The target, a heme-degrading domain-containing protein from Actinomycetes: MSATEIPVLANVAELEAEFAQLHLAAMDHDAALALGEDLIQRSRDKGWSMAVSVKIGDHEVFHVALPGATPINDNWLRRKRNLVEHTGEPSFLVGQRLAAQGKTLDDLELSEVDFAPHGGGYPLIVDGVMVGSVIVSGVPQQDDHALVVEALTALAV

The starting design, a 63-residue minibinder: MTQKEKRKLRWKLIPKLYKIFEKEFKEFIKKSGKKFSKEEIKKLRRKMLNAFYEKYISKLLVL

Predicted starting complex, target first:
């Protein structure tokens, strides 16, 4: 069974430069809670019904589903996180690189049942090491991605 | 390449290469002697990032 084709939505070179600049000074439990809360506030400010998850190591320290979010969003969170953890890269960047190459998840030997090449997932990088991940779902994938980038950019200053 | 080596490339080496890009881009703009609008800077940066990516980065990130 062939995987779903991935539309070209963004410039891969720009997404690469974006990812290269989003290093964090720290990401302890308090910082992870603050990140989750910031994403919820940004979502409310935009009128978006988002599900948000932040994980450090093996511990999901933050999960909130705003009114209007459903278990379908939680399944998107799970699949996006699986891709981020597998690749060590933002889910939008992985997806857009595949799209630019005319490839799909099949080319990574990954199933759409458990992985999503869609915007909204991001690794948390401290001192050149992935210490966790942040995942959002609730709006079109470009906006899911941009929401996370807004929040991480504010922390990367 | 091992998974450990790929992650080191991804999270350590490539970010350093992009710091070099950003420094060179700023110098390019400075040496031009022109005042560019935000829109002009964005368009020029995209063009130079595409070239930088194709020449140096894409070959390192084969999935």
């Amino acid at each position: 069974m062939s995987a779903t084709e991935i539309p070209v939505l963004a410039n891969v070179a720009e997404l690469e430069a974006e990812f290269a600049q989003l290093h964090l000074a720290a990401m302890d439990h308090d910082a992870a809670l603050a990140l989750g809360e910031d994403l919820i506030q940004r979502s409310r400010d935009k009128g978006w019904s988002m599900a948000v998850s932040v994980k450090i190591g093996d511990h999901e320290v933050f999960h909130v589903a705003l009114p209007g979010a459903t278990p379908i969003n939680d399944n998107w969170l799970r699949r996006k996180r699986n891709l981020v953890e597998h690749t060590g890269e933002p889910s939008f960047l992985v997806g857009q690189r595949l799209a630019a190459q005319g490839k799909t998840l099949d080319d990574l030997e990954l199933s759409e049942v458990d992985f999503a090449p869609h915007g909204g997932g991001y690794p948390l990088i401290v001192d050149g090491v992935m210490v966790g991940s942040v995942i959002v779902s609730g709006v079109p994938q470009q906006d899911d991605h941009a929401l996370v980038v807004e929040a991480l950019t504010a922390l990367a200053v | 390449m091992t998974q450990k080596e790929k992650r080191k490339l991804r999270w350590k080496l490539i970010p350093k290469l992009y710091k070099i890009f950003e420094k060179e881009f700023k110098e390019f703009i400075k040496k031009s002697g022109k005042k560019f609008s935000k829109e002009e800077i964005k368009k020029l940066r995209r063009k130079m990032l595409n070239a930088f990516y194709e020449k140096y980065i894409s070959k390192l990130l084969v999935l």

The site ran along a target helix bearing A13, A17 and A20 beside the acidic E14 and E16, and continued into a patch formed by G88, I125 and G128 to M130. The binder's first helix placed W11 in that patch, R10 against target E16 and E89, and Y18 on the target helix. Its second helix covered target N11 to A17 with R46, L49, N50 and Y53. All structures here were predicted, and every binding outcome was computed from them rather than measured.

## Step 1: Positions 15, 49, 53 and 61

The binder with P15L, L49V, Y53G and L61H was predicted to fall far short of the starting design, our first baseline. It could not be placed reliably on the target. Binder Y53 had covered target V12, A13 and E16, and glycine would both remove that ring and loosen the helix, though any of the substitutions could have contributed.

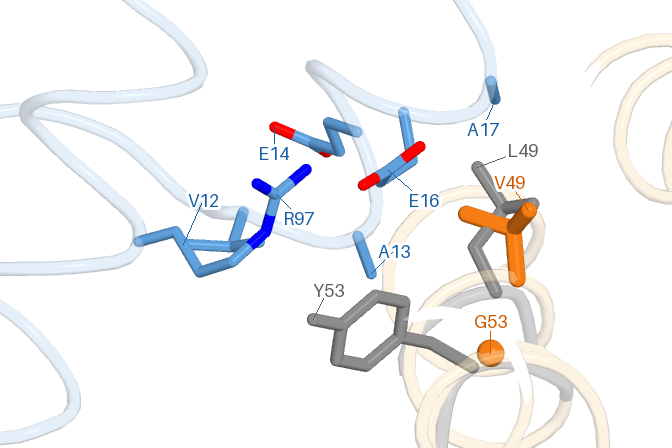
L49V and Y53G overlaid on the baseline pose near target V12, A13, E14, E16 and A17, with old side chains gray, new ones orange and target residues blue. These views use one predicted model apiece and draw its polar contacts as dashes; the text counts only contacts that most of the models share.

## Step 2: Positions 3, 18, 49 and 53

Q3A, Y18P, L49F and Y53R together greatly weakened predicted binding, and no dependable complex emerged. Both binder tyrosines that had lain on the target helix were gone, and proline may also have distorted the binder's first helix.

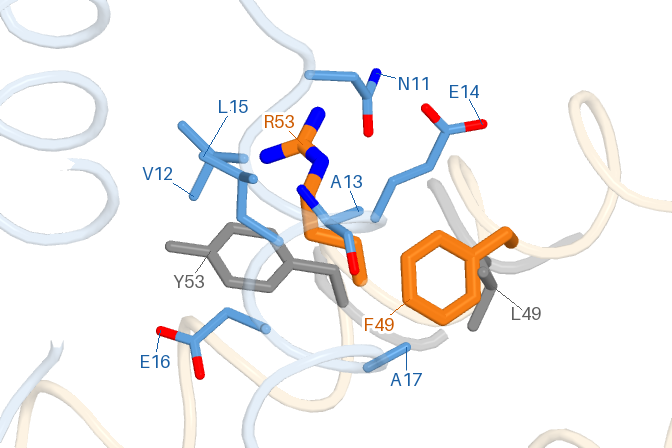
Y53R and L49F overlaid on the baseline pose beside target N11 to A17.

## Step 3: Histidine at 18

Y18H is worth a look because, alone, it severely impaired modelled binding. Binder Y18 had rested against target E16, A17 and A20, whereas the variant found no convincing position. A smaller, more polar ring was probably a poor partner for the alanine methyl groups.

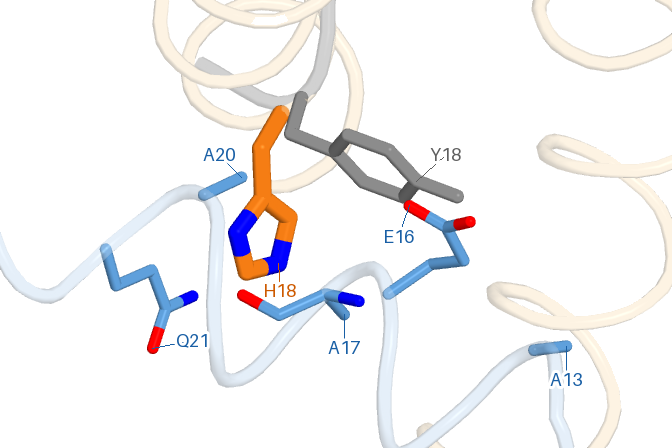
Y18H overlaid on the baseline pose near target E16, A17 and A20.

## Step 4: Tyrosine at 11

The binder with W11Y was predicted to outbind the baseline and took its place. Like tryptophan, tyrosine hydrogen-bonded to the backbone of target G88 and lay against I125, G128 and M130, but it traded contact with V129 for F19. The smaller ring may have fitted this largely nonpolar patch better while still supplying a hydrogen-bond donor.

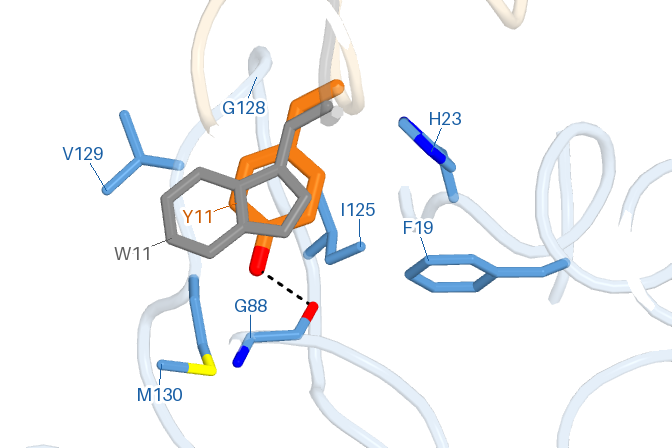
W11Y among target F19, G88, I125, G128, V129 and M130.

## Step 5: Positions 11, 18, 49 and 61

Y11R, Y18Q, L49F and L61F sharply weakened computed binding and left the binder's placement uncertain. Putting a charge by target I125 and M130 was plausibly costly, as was removing the ring over A17 and A20, but the effects could not be separated.

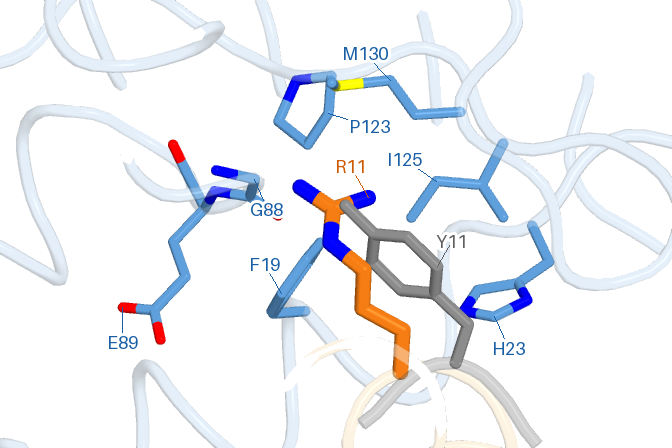
Y11R overlaid on the baseline pose near target F19, G88, I125 and M130.

## Step 6: Tryptophan at 49

L49W deserves attention because it badly impaired predicted binding. The leucine, on the second helix, had touched target E14 and A17; tryptophan lay on A13 and A17 and hydrogen-bonded to the A13 backbone. Meanwhile, hydrogen bonds from binder N50 to target N11 and binder E22 to target Q21 disappeared, and binder Y18 left target E16. The bulky indole seems to have made room at its neighbours' expense.

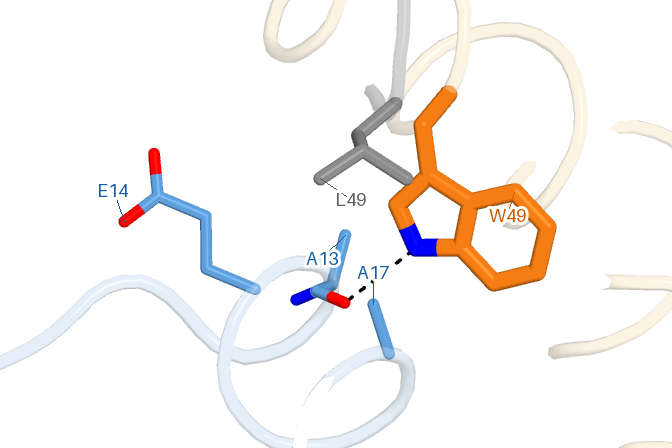
L49W beside target A13, E14 and A17.

## Step 7: Positions 7, 10, 11 and 15

With R7E, R10I, Y11H and P15I, the binder underperformed the baseline by a wide predicted margin, and its docking was unreliable. Isoleucine could not replace the salt bridges from binder R10 to target E16 and E89, and glutamate added negative charge near an acidic surface. Histidine may also have been too short to reach target G88.

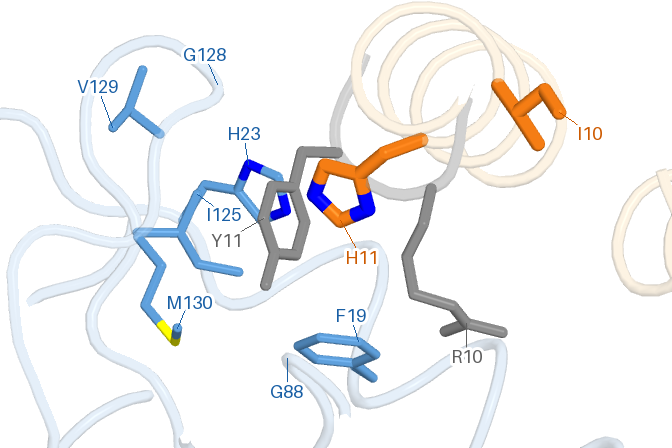
Y11H and R10I overlaid on the baseline pose near target F19, H23, G88 and I125.

## Step 8: Valine at 29

I29V left predicted binding essentially unchanged and was not kept. Neither side chain made lasting contact with the target from this first-helix position, so losing a methyl group presumably mattered little.

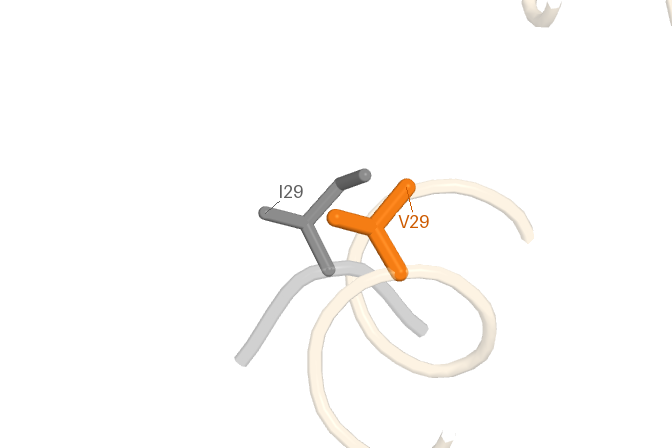
I29V, with no target residue near enough to be drawn.

## Step 9: Phenylalanine at 18

Y18F is instructive because it hardly moved computed binding, so the baseline stayed. Phenylalanine covered target E16, A17 and A20 as tyrosine had. Elsewhere, binder L49 gained target A13, and binder E22 lost its hydrogen bond to target Q21. Set beside Y18H, this suggested that the position needed a hydrophobic ring and could spare the hydroxyl.

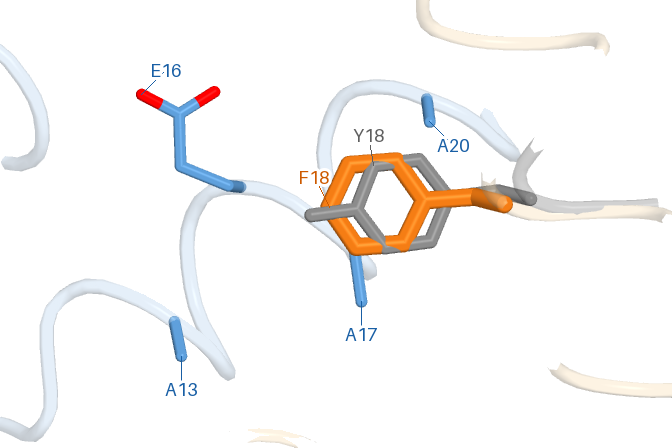
Y18F beside target A13, E16, A17 and A20.

## Step 10: Positions 12, 46, 53 and 61

The binder carrying K12F, R46Q, Y53F and L61R was predicted to bind far less well than the baseline. Binder F53 preserved the tyrosine's contacts, but F12 lost target G128 and Q46 gave up the salt bridge to target E14. New salt bridges, from binder R45 to target E14 and binder R61 to target E16, did not compensate, perhaps partly because R61 also sat against the like-charged target R97.

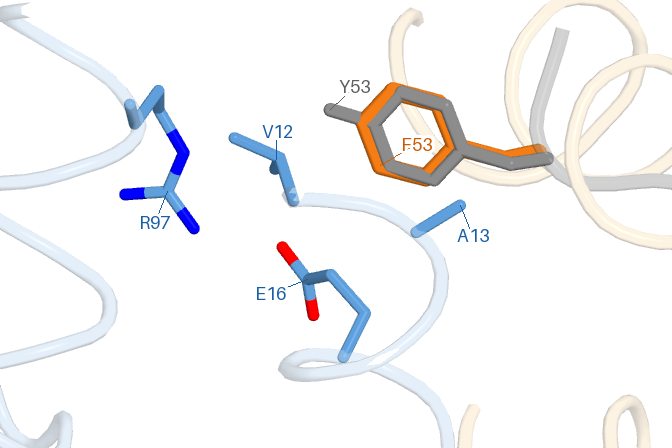
Y53F near target V12, A13, E16 and R97.

## Step 11: Glutamine at 12

K12Q left modelled binding about where it was and was not adopted. The lysine had leaned on target G128, which glutamine only grazed, so this loop contact appeared to contribute little.

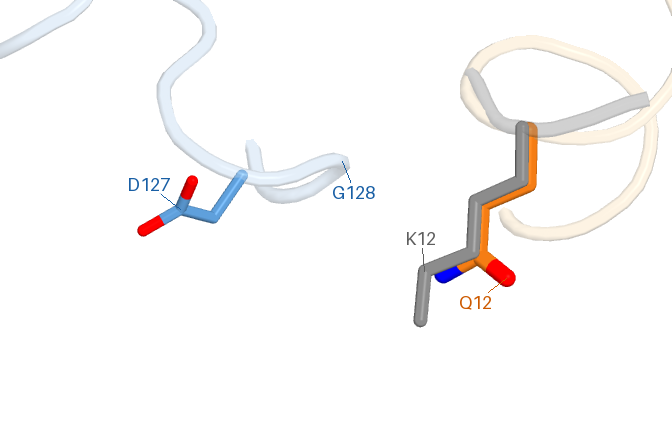
K12Q beside target D127 and G128.

## Step 12: Positions 7, 10, 46 and 53

R7K, R10L, R46Q and Y53F merit a look because together they greatly impaired predicted binding. No trustworthy arrangement was found. Without R10 and R46, the binder lacked its charged partners for target E16, E89 and E14, a plausible cause that this step did not isolate.

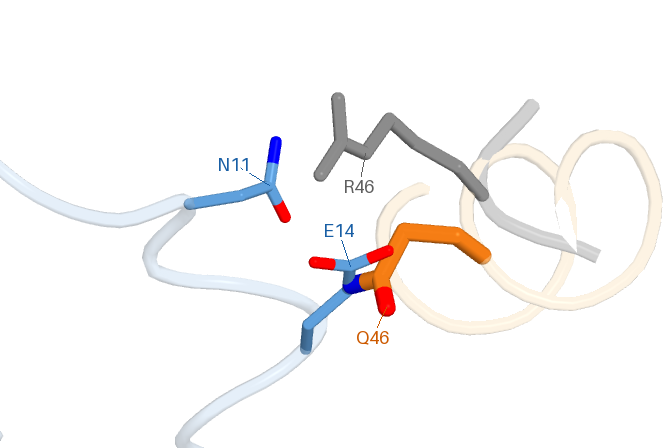
R46Q overlaid on the baseline pose near target N11 and E14.

## Step 13: Positions 7, 11, 45 and 49

The binder with R7Y, Y11H, R45Q and L49V fell far below the baseline in predicted binding. Its position was too uncertain to read new contacts from. Binder R45 had only brushed the target, whereas Y11 had nestled among target F19, I125 and M130, making the histidine a likelier suspect, though it was never tried alone.

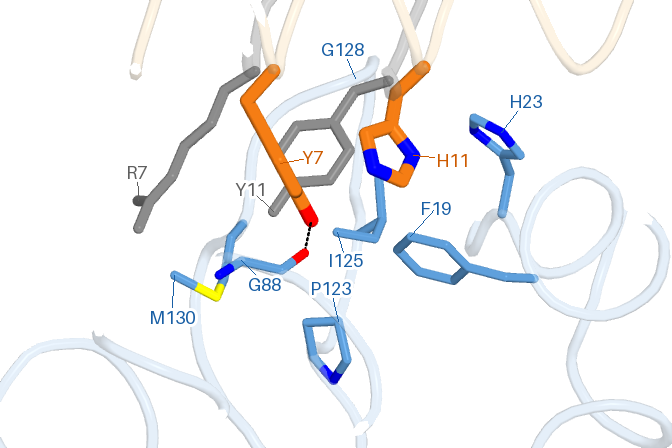
Y11H and R7Y near target F19, H23, G88, I125 and M130.

## Step 14: Lysine at 10

R10K made no appreciable difference to computed binding, and the baseline stood. Lysine kept the salt bridge to target E89, lost E16 and F19, and hydrogen-bonded to the T87 backbone. It also no longer sat close to the positive target R97, so gains and losses may have cancelled.

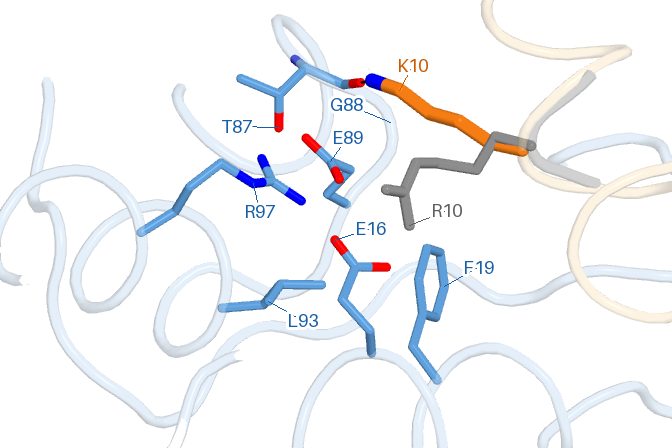
R10K among target E16, F19, T87, E89 and R97.

## Step 15: Positions 7, 10, 18 and 61

R7I, R10K, Y18F and L61A deserve attention because together they improved predicted binding, giving a new baseline. Binder R7 had hydrogen-bonded to the backbone of target E85 and H86; isoleucine instead lay against T87 and G88. Binder F18 kept the tyrosine's contacts, K10 now only skimmed target E89, and A61 remained peripheral.

Elsewhere, binder Y11 gained target H23, binder V62 reached target R97, and binder L49 exchanged target A17 for A13, while binder K12 and E22 lost their contacts. Since R10K and Y18F had each been neutral alone, the gain may have come from nonpolar packing at 7, a smaller residue at 61, or the combination.

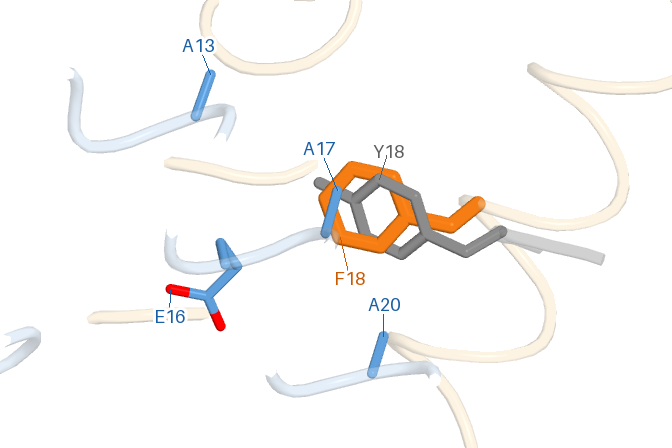
Y18F against target A13, E16, A17 and A20.

## Step 16: Phenylalanine at 11

The binder with Y11F was predicted to trail the new baseline badly. Removing the hydroxyl abolished the hydrogen bond to target G88, and the ring retained only F19 and I125. Binder I7 also lost target T87, and new links from binder Q3 and K10 to target E85 and E89 did not make up the difference. The bond to G88, which tryptophan had also made, probably held the ring in its patch.

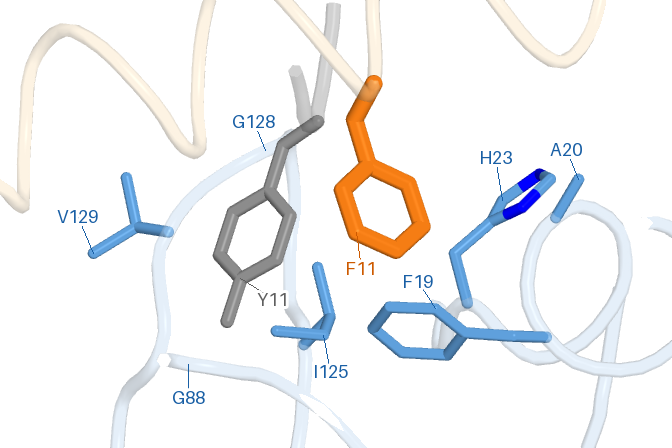
Y11F near target F19, H23, G88, I125 and G128.

## Step 17: Positions 11, 49, 50 and 62

Y11M, L49R, N50V and V62P drastically weakened modelled binding, leaving no credible placement. The methionine and valine side chains could not reproduce the hydrogen bonds to target G88 and N11, and the binder's nonpolar contacts with target A13 and R97 were put at risk too. The blame could not be assigned to any single substitution.

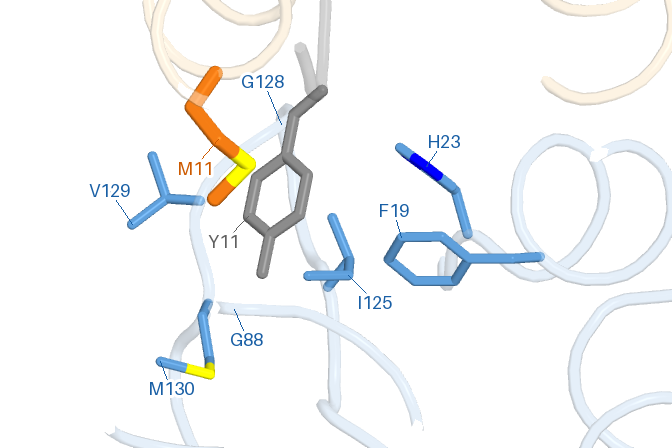
Y11M among target F19, H23, G88, I125 and M130.

## What the target asked of a binder

The best design came from step 15, carried R7I, R10K, W11Y, Y18F and L61A, and was predicted, in a confidently modelled complex, to bind far better than the start: MTQKEKIKLKYKLIPKLFKIFEKEFKEFIKKSGKKFSKEEIKKLRRKMLNAFYEKYISKLAVL

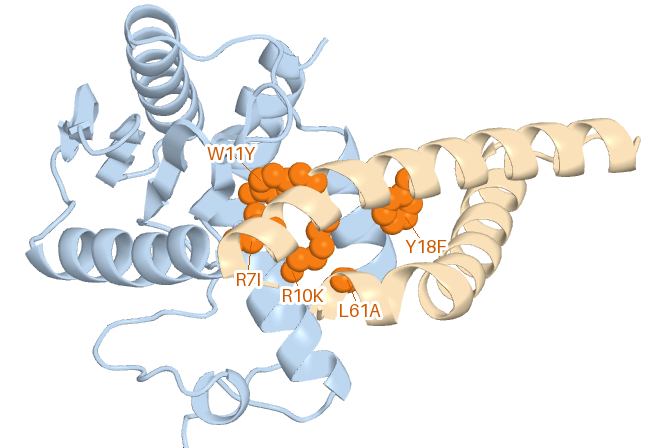
The whole final complex, with the target pale blue, the binder pale orange and the side chains that differ from the start as orange spheres.

The predictions favored an aromatic hydrogen-bond donor at binder position 11, tyrosine above tryptophan, able to reach the backbone of target G88 while covering F19, I125 and M130. At binder position 18 they favored tyrosine or phenylalanine over target E16, A17 and A20, and at 49, leucine over the bulkier tryptophan. Binder position 10 accepted either arginine or lysine, and 12 and 29 tolerated mild changes.

Support for the rest was less direct, coming from contacts and grouped substitutions: binder I7 against target T87 and G88, R46 paired with target E14, N50 hydrogen-bonded to target N11, an aromatic ring at 53 over target V12 and A13, and V62 against target R97. The models argued most clearly against losing the donor at 11, putting histidine at 18 and crowding 49, and more tentatively against stripping the positive charges that faced the target's glutamates.